# Side-chain replacements in a minibinder against a chalcone isomerase domain protein

The target is a chalcone isomerase domain-containing protein from Pseudomonadota, and the sequence used here may be just one domain of it.

Target sequence: MSRLSWSQSLAALLLVASCGLAWAAPEPGDLKRCAELELRVAGLFHVGTAYLYLDQCSSASEILETVPKQFSLELARDFKGEDLIESARSTLTRNLGVDRADQLPEALRCLADAYVDADSGDRYDVVYRPGEGLGLYLNERLLQSCDDSEDAEKYFMIWFGEDPFHRRMRDRLLEQARETAAAS

Starting binder, 65 residues: VYTEEEEKEIKERLKEKMKEYFEKEYKEYFGGLSPSDIDEIFRELFEDNYPLVKILYLEYVRKNQ

Structure prediction before any mutation:
């Protein structure tokens, strides 16, 4: 009876699992919901509901730093992936002060290029974790992971930069996160 | 390939088309407003969330081709 091969198999599985965890994409859902906002354009177009998650809501003051963070959008309209890609590229280039999307840091191009067509009722999640990098999810399915290379944490400039996708959304989400932190 | 000035002109023409579309589509909202109030609404719309406004307009254009 080979008890040794049984034990060796368990030890090998644990070592492989440990190594596998070190290479896993950053996962959504482990962070605290700090803000939630119904997103409209001029009160006329309902775009969806935006969410901000942080390890602690006081981290909102460091939203563009290397802290764990997640931005999520539940869609109320259909969007073409090509429009989302171009919007992400354009907003990132503006905030980073580069002229062209091919000048963006590799991690940012990697994630921005991964958007696909999405329908009303779909949910996108973007997760950043130090050491793990970026992950883009559609309905909890991983579309793309990108390494924690230079400036990967700055992907969140799209929503929280100086010239973001939507200025009032940025301000309202950060204000709510600060209020949530103060109530804890 | 466009110059910076040509790109600015293209963007301004696009903004005018977007404004025309939104005014027509939502005339119940805009029809009671002065021209200066309408101009201020679109100035704020474009300053606050031009990417979203553009995406919504492009979706409309595609559906009506």
């Amino acid at each position: 009876m080979s008890r040794l091969s049984w034990s060796q198999s368990l030890a090998a599985l644990l070592l492989v699992a440990s190594c596998g965890l070190a290479w896993a994409a950053p996962e959504p859902g482990d962070l605290k919901r700090c803000a939630e906002l119904e997103l409209r354009v001029a009160g006329l177009f309902h775009v969806g509901t935006a969410y901000l998650y942080l390890d602690q809501c006081s981290s909102a003051s460091e939203i563009l730093e290397t802290v764990p963070k997640q931005f999520s959008l539940e869609l109320a309209r259909d969007f073409k992936g090509e429009d989302l890609i171009e919007s992400a590229r354009s907003t990132l280039t503006r905030n980073l002060g580069v002229d062209r999307a091919d000048q963006l840091p590799e991690a940012l191009r990697c994630l921005a290029d991964a958007y696909v067509d999405a329908d009303s009722g779909d949910r996108y999640d973007v997760v950043y974790r130090p050491g793990e990098g970026l992950g883009l999810y559609l309905n909890e399915r991983l579309l793309q992971s990108c390494d924690d290379s230079e400036d990967a944490e700055k992907y969140f400039m799209i929503w929280f930069g100086e010239d973001p996708f939507h200025r009032r959304m940025r301000d309202r989400l950060l204000e709510q996160a600060r209020e949530t932190a103060a109530a804890s | 390939v466009y110059t910076e000035e040509e790109e600015k002109e293209i963007k301004e023409r696009l903004k005018e088309k977007m404004k025309e579309y939104f005014e027509k589509e939502y005339k119940e909202y805009f029809g009671g407003l002065s021209p200066s109030d309408i101009d201020e609404i679109f100035r704020e719309l474009f300053e606050d969330n031009y990417p979203l406004v553009k995406i919504l307009y492009l979706e409309y254009v595609r559906k009506n081709q």

The site on the target includes a strand-and-loop segment from V41 to V47, a loop from R77 to K80, the helix that follows it, and the stretch around F165 and R167. The binder faces it with three helices. All structures and outcomes here are a prediction model's reading of the interface, and none comes from an experiment.

Each step alters the reference, meaning the best design so far, and is judged against it.

## Step 1: Y26H and L52K

What the Y26H, L52K variant does to predicted binding, relative to the reference, is reduce it. In the starting design, binder Y26 in helix 1 rests against target L44 and F45, while binder L52 in helix 3 sits among target L39, V41, V47 and F165. The variant cannot be placed on the target with confidence. A lysine charge among those hydrocarbon side chains is a plausible cause, but histidine is also smaller and more polar than tyrosine, and either could be responsible. Neither is kept.

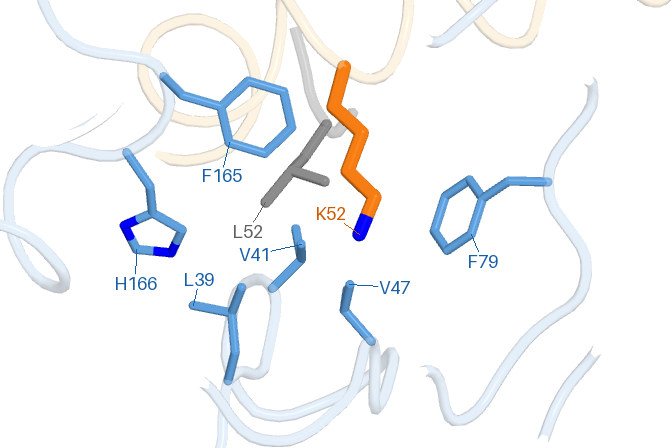
L52K laid onto the earlier pose near target L39, V41, V47 and F165, with the old side chain gray, the new one orange and target residues blue. In every panel, a dashed line is a polar contact in that particular model; the description keeps to bonds found in a majority of the models.

## Step 2: F22Y

F22Y vs. the reference: predicted weaker. Binder F22, in helix 1, lies against target F45, and with tyrosine there no reliable pose emerges. The only chemical difference is a hydroxyl, which may lack room or a hydrogen-bonding partner in this nonpolar contact. F22 stays.

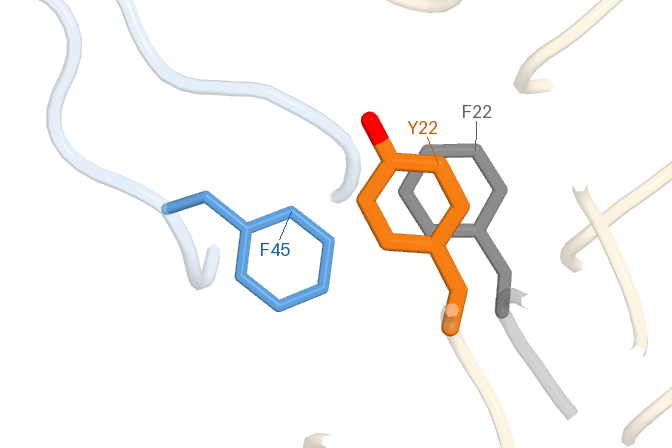
F22Y beside target F45.

## Step 3: E59K

Predicted affinity for the target following E59K decreases. Binder E59, in helix 3, forms a salt bridge with target R77. The variant has no dependable pose, probably because lysine turns an attraction into a repulsion between positive charges. The glutamate is retained.

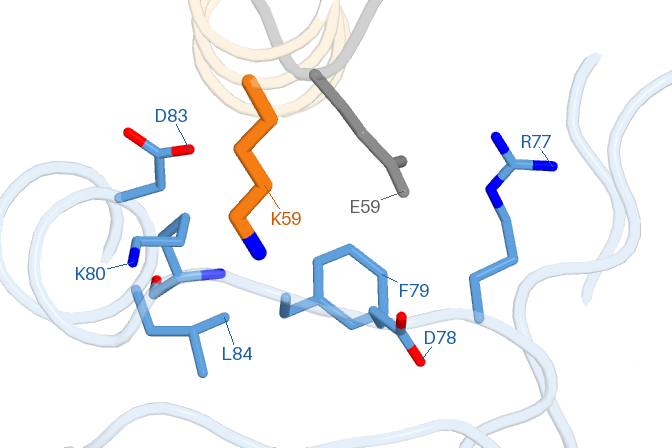
E59K laid onto the earlier pose near target R77, D78, F79 and D83.

## Step 4: Y21F and R62F

The Y21F, R62F variant reduces modelled binding. Binder Y21, in helix 1, only grazes target F45, whereas binder R62, in helix 3, forms salt bridges with target E82 and D83. The variant's placement is uncertain. Exchanging a charge partner for a nonpolar ring next to acidic residues looks the costlier change, though the replacements are not tested separately. The starting design remains the reference.

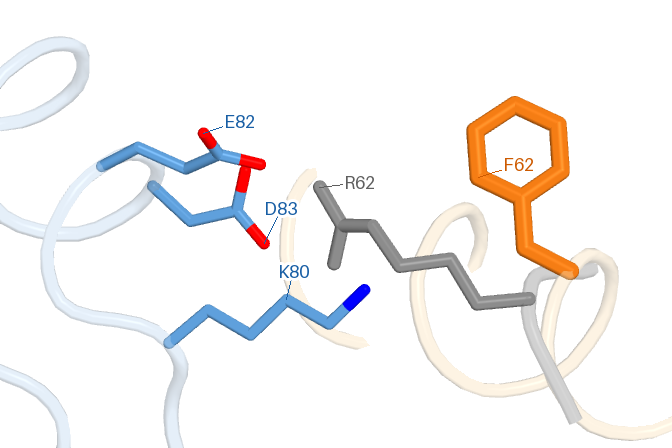
R62F near target K80, E82 and D83.

## Step 5: V1M and L45A

V1M with L45A vs. the reference: predicted stronger. Binder position 1, at the N-terminus, has no lasting target contact as either valine or methionine. Binder L45, in helix 2, touches target V41 and A42. Alanine keeps only A42, and binder V53 now reaches V41. Trimming the leucine may let the neighbouring helix settle closer, but the gain belongs to the pair. Both replacements enter the reference.

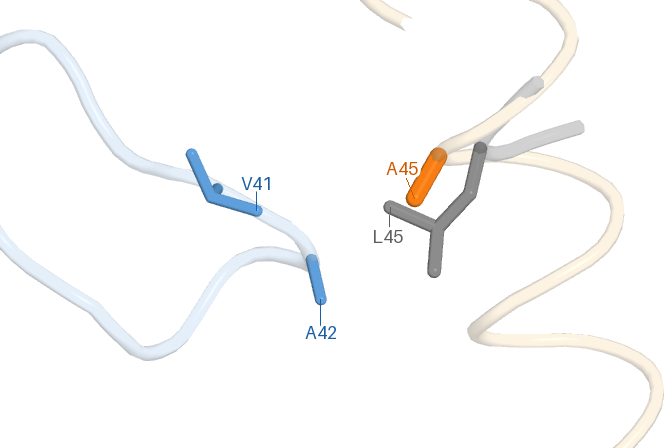
L45A beside target V41 and A42.

## Step 6: Y2K

Computed affinity following Y2K is roughly maintained. Neither tyrosine nor lysine engages the target steadily from this position in the binder's N-terminal loop, which fits the neutral result. Elsewhere, binder F30 loses target L44 and binder V53 loses target V41, at no evident cost. The reference keeps Y2.

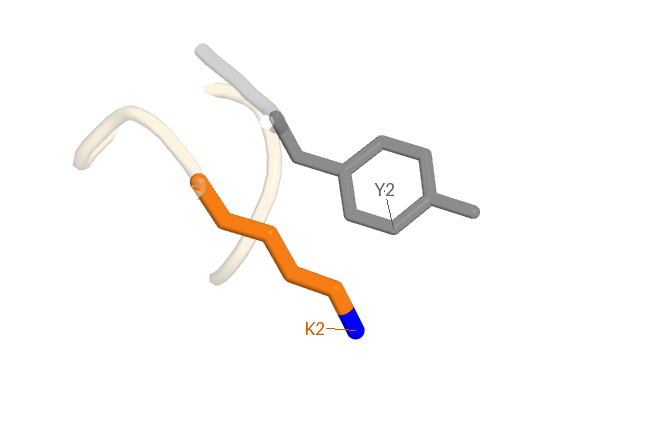
Y2K, with no target residue close enough to draw.

## Step 7: Y21W and I55L

What Y21W with I55L does to predicted binding is improve it. Binder Y21 has no consistent contact in the current reference, but the larger tryptophan reaches target F45. In helix 3, binder I55 touches target F79 and D83, and leucine extends this to L84, S87 and F165. Leucine branches farther from the backbone, which may suit the shape of this largely hydrophobic patch.

The binder's N-terminus also engages, with M1 against target A101 and T3 against target D99 and R100. In exchange, binder D48 and N49 lose hydrogen bonds to target R167 and H166 respectively, and binder L52 loses target F79. Both replacements add nonpolar contact, so neither can take sole credit. Both are carried forward.

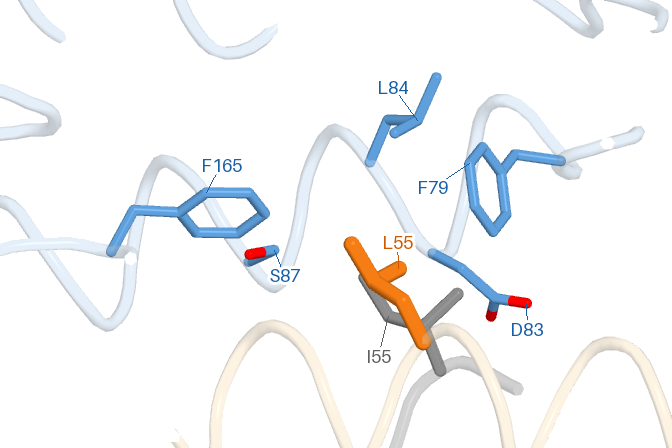
I55L among target F79, D83, L84, S87 and F165.

## Step 8: E4R

E4R vs. the reference: stronger, as modelled. Binder E4, at the start of helix 1, makes a backbone-to-backbone hydrogen bond with target D99, but also brings its negative charge near that aspartate. Arginine preserves the bond and lies along target T93, G97, V98 and D99. The benefit likely comes from removing the repulsion and laying a long side chain against the surface, since no salt bridge appears. R4 joins the reference.

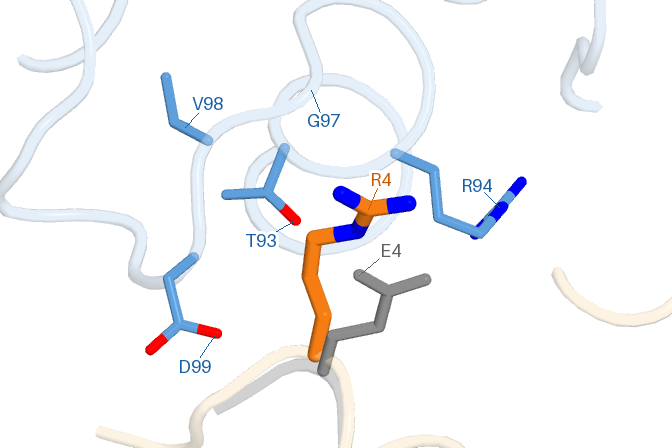
E4R near target T93, G97, V98 and D99.

## Step 9: L56K

Predicted affinity following L56K decreases sharply. Binder L56, in helix 3, nestles among target V41, F45, V47 and R77, and the lysine variant yields no trustworthy pose. Its charge would have to shed water in a mostly hydrophobic pocket, next to a positive arginine, which could explain so large a loss. L56 stays.

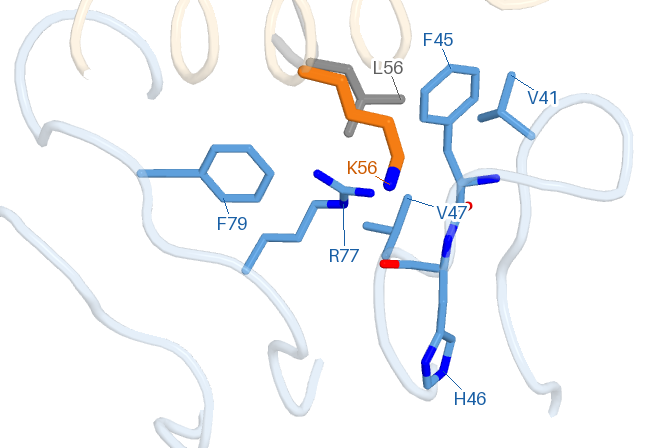
L56K laid onto the earlier pose near target V41, F45, V47 and R77.

## Step 10: F22Q and F30I

The F22Q, F30I variant greatly reduces predicted binding. In the reference, binder F22 covers target A42 and F45, and binder F30, in the loop after helix 1, leans on target L44. With both rings gone, the model cannot settle on a pose. A polar glutamine at position 22 would be unfavourable for much the same reason proposed for tyrosine, although isoleucine at 30 may contribute too. Both are dropped.

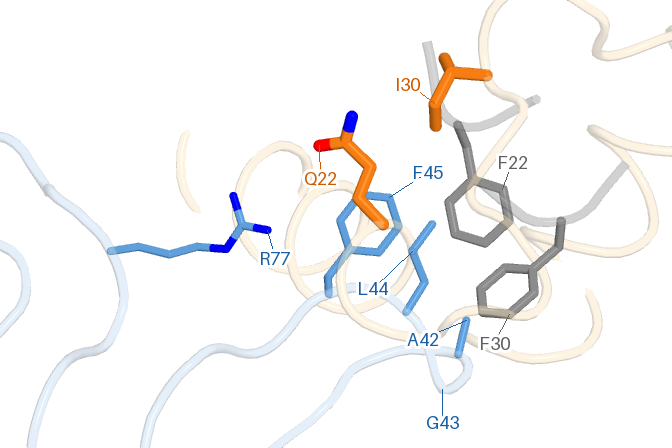
F22Q and F30I laid onto the earlier pose near target A42, L44 and F45.

## Step 11: Y26F

Y26F vs. the reference: predicted about equivalent. Binder Y26 touches target A42 and L44 and hydrogen-bonds to the A42 backbone. Phenylalanine gives up that bond, keeps the packing and adds target F45. Farther away, binder E59 and R62 gain hydrogen bonds to the backbone of target D78, while E59 comes near the like charge of D78 and R62 loses its salt bridge to target E82. The hydroxyl appears dispensable when the ring remains. The reference is unchanged.

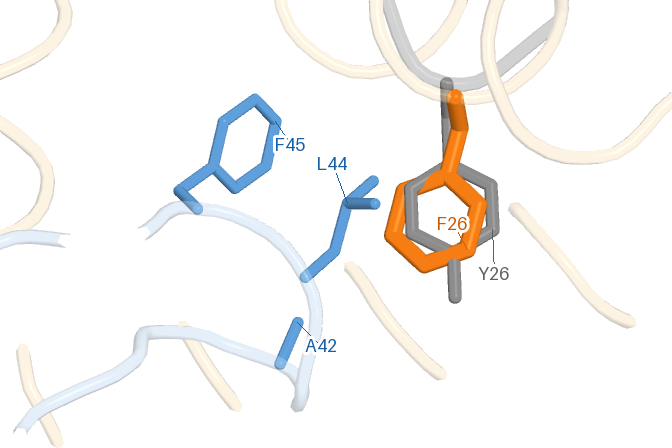
Y26F beside target A42, L44 and F45.

## Step 12: L52A

Modelled affinity following L52A increases. Binder L52 contacts target L39, V41, V47, F165 and H166, while alanine retains only F165. Binder D48 gains a backbone hydrogen bond to target R167 and binder E59 comes against target F79, though binder L55 loses target S87.

The local contacts alone do not explain the gain. Leucine may be slightly too bulky here, so that a small, helix-friendly residue lets the neighbours seat better. This would also fit the setback with the long, charged lysine in step 1. A52 is carried forward.

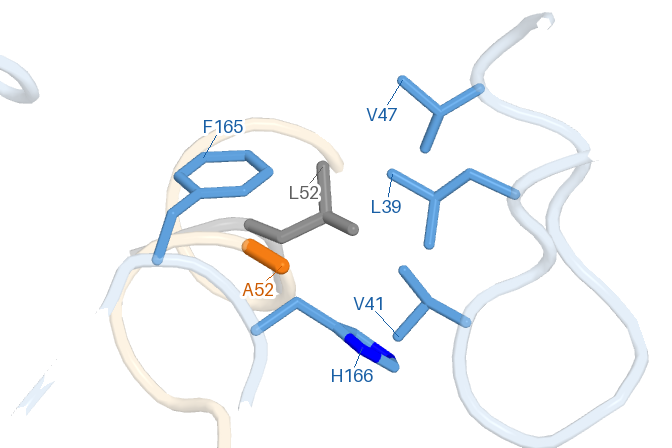
L52A near target L39, V41, V47, F165 and H166.

## Step 13: M1Y and E25I

What M1Y with E25I does to predicted binding is essentially nothing. Binder M1 touches target A101 and D102, and tyrosine adds R89 and R100. Binder position 25, in helix 1, meets target F45 as either glutamate or isoleucine. Extra contact at a probably mobile chain end may be worth little, or the replacements may offset each other. Neither is adopted.

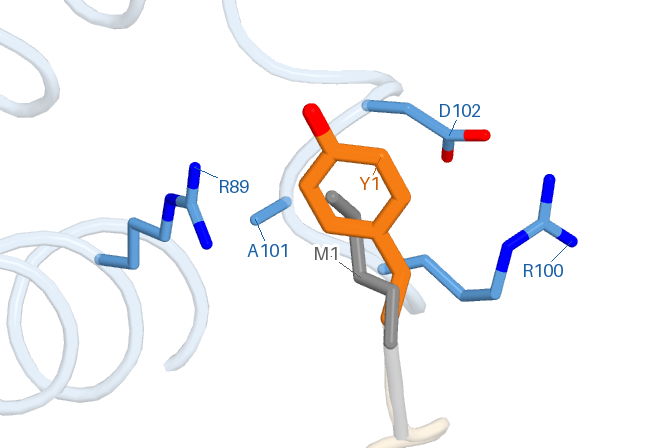
M1Y near target R89, R100, A101 and D102.

## Step 14: Y2E and E7S

Y2E with E7S vs. the reference: predicted weaker. Binder Y2 brushes target D99 and R100, and binder E7, in helix 1, sits near the like-charged target E86. Neither new residue holds a contact. Binder M1 loses target A101 and D102, and binder R4 loses a backbone hydrogen bond to target D99, although binder P51 gains target R94.

Removing the repulsion at position 7 ought to help, yet the N-terminus loosens. Serine may weaken the helix, or the new glutamate may be unwelcome near D99. The reference stands.

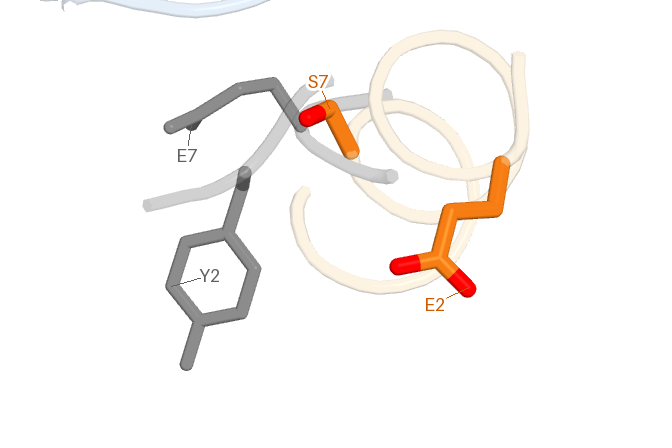
Y2E and E7S, with the old binder laid onto the new pose and no target residue close enough to draw.

## Step 15: E7G and F22Y

Computed affinity following E7G and F22Y falls steeply. Glycine removes the like-charge pairing with target E86 and makes no steady contact. Binder Y22 still meets target F45 but lacks phenylalanine's contact with A42. Binder M1 again lets go of target A101 and D102, and binder T3 leaves target D99. F22Y was already unfavourable alone in an earlier design, and glycine may add to the damage by fraying helix 1. Both are discarded.

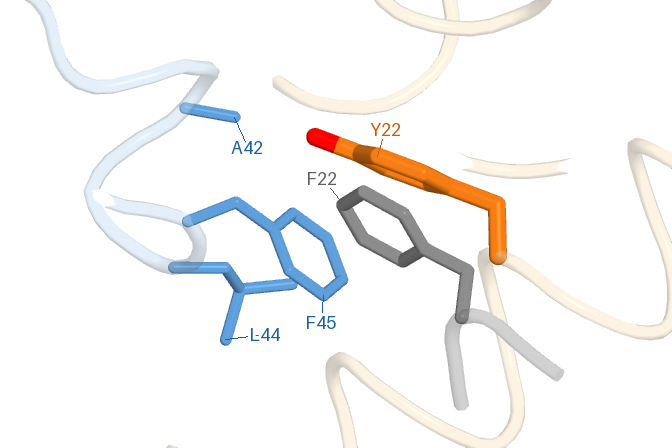
F22Y near target A42, L44 and F45.

## Step 16: L56F

The L56F variant greatly reduces predicted binding. Phenylalanine keeps the leucine's contacts with target V41, F45, V47 and R77 and adds H46 and F79, while binder A52 gains target V41. However, binder E59 no longer lies against target R77 and F79, and binder D48 loses its backbone hydrogen bond to target R167. The ring probably overfills the pocket and displaces its neighbours. Together with L56K, this suggests that both size and hydrophobicity matter here. Leucine stays.

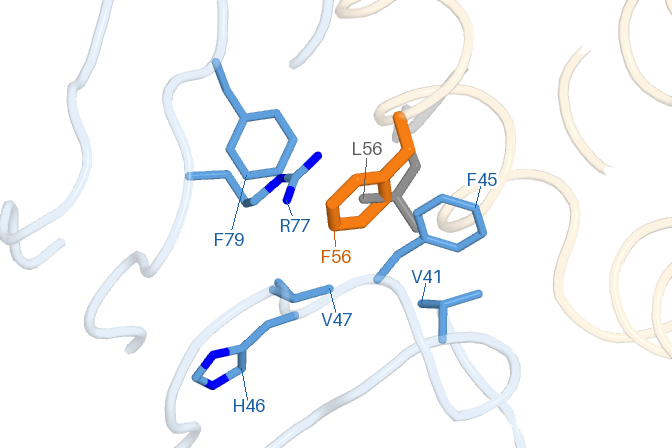
L56F among target V41, F45, H46, V47, R77 and F79.

## The resulting design

The best design is the reference from step 12, carrying V1M, E4R, Y21W, L45A, L52A and I55L. It is predicted to bind far better than the start, and its interface is modelled with confidence.

Final sequence: MYTREEEKEIKERLKEKMKEWFEKEYKEYFGGLSPSDIDEIFREAFEDNYPAVKLLYLEYVRKNQ

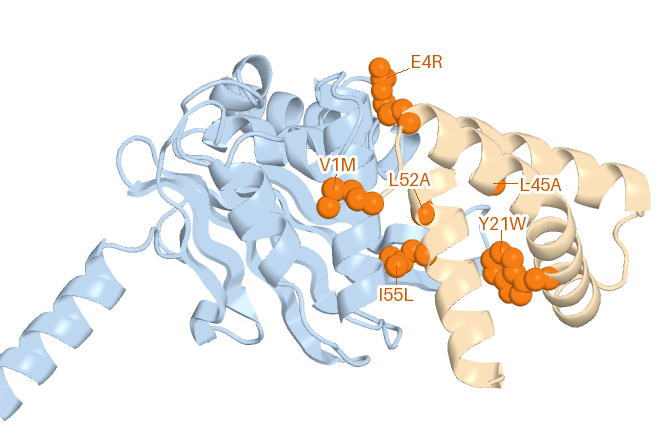
The whole final complex, with the target pale blue, the binder pale orange and side chains that differ from the start as orange spheres.

## What this target wants from a binder

The predictions favor a hydrophobic core of carefully matched size. Binder L56 fits the pocket at target V41, F45, V47 and R77, with a small alanine nearby at position 52. Binder L55 covers target F79, L84 and F165. Around target A42, L44 and F45, the preferred surface is aromatic: phenylalanine at binder position 22, tyrosine or phenylalanine at 26, and W21, Y29 and F30 alongside. W21, L55 and A45 each arrived with another replacement, so their individual value is less certain.

At the rim, the predictions favor complementary charge: binder E59 facing target R77, binder R62 facing target E82 and D83, and arginine over glutamate at binder position 4, beside target D99.

They argue against lysine or a bulky ring at binder position 56, polar groups at 22 and a charge reversal at 59. Serine or glycine at 7 also deserves caution, though each was tried only as part of a pair. Added contacts are no guarantee of better predicted binding, as the smaller A52 helps where the larger F56 hurts.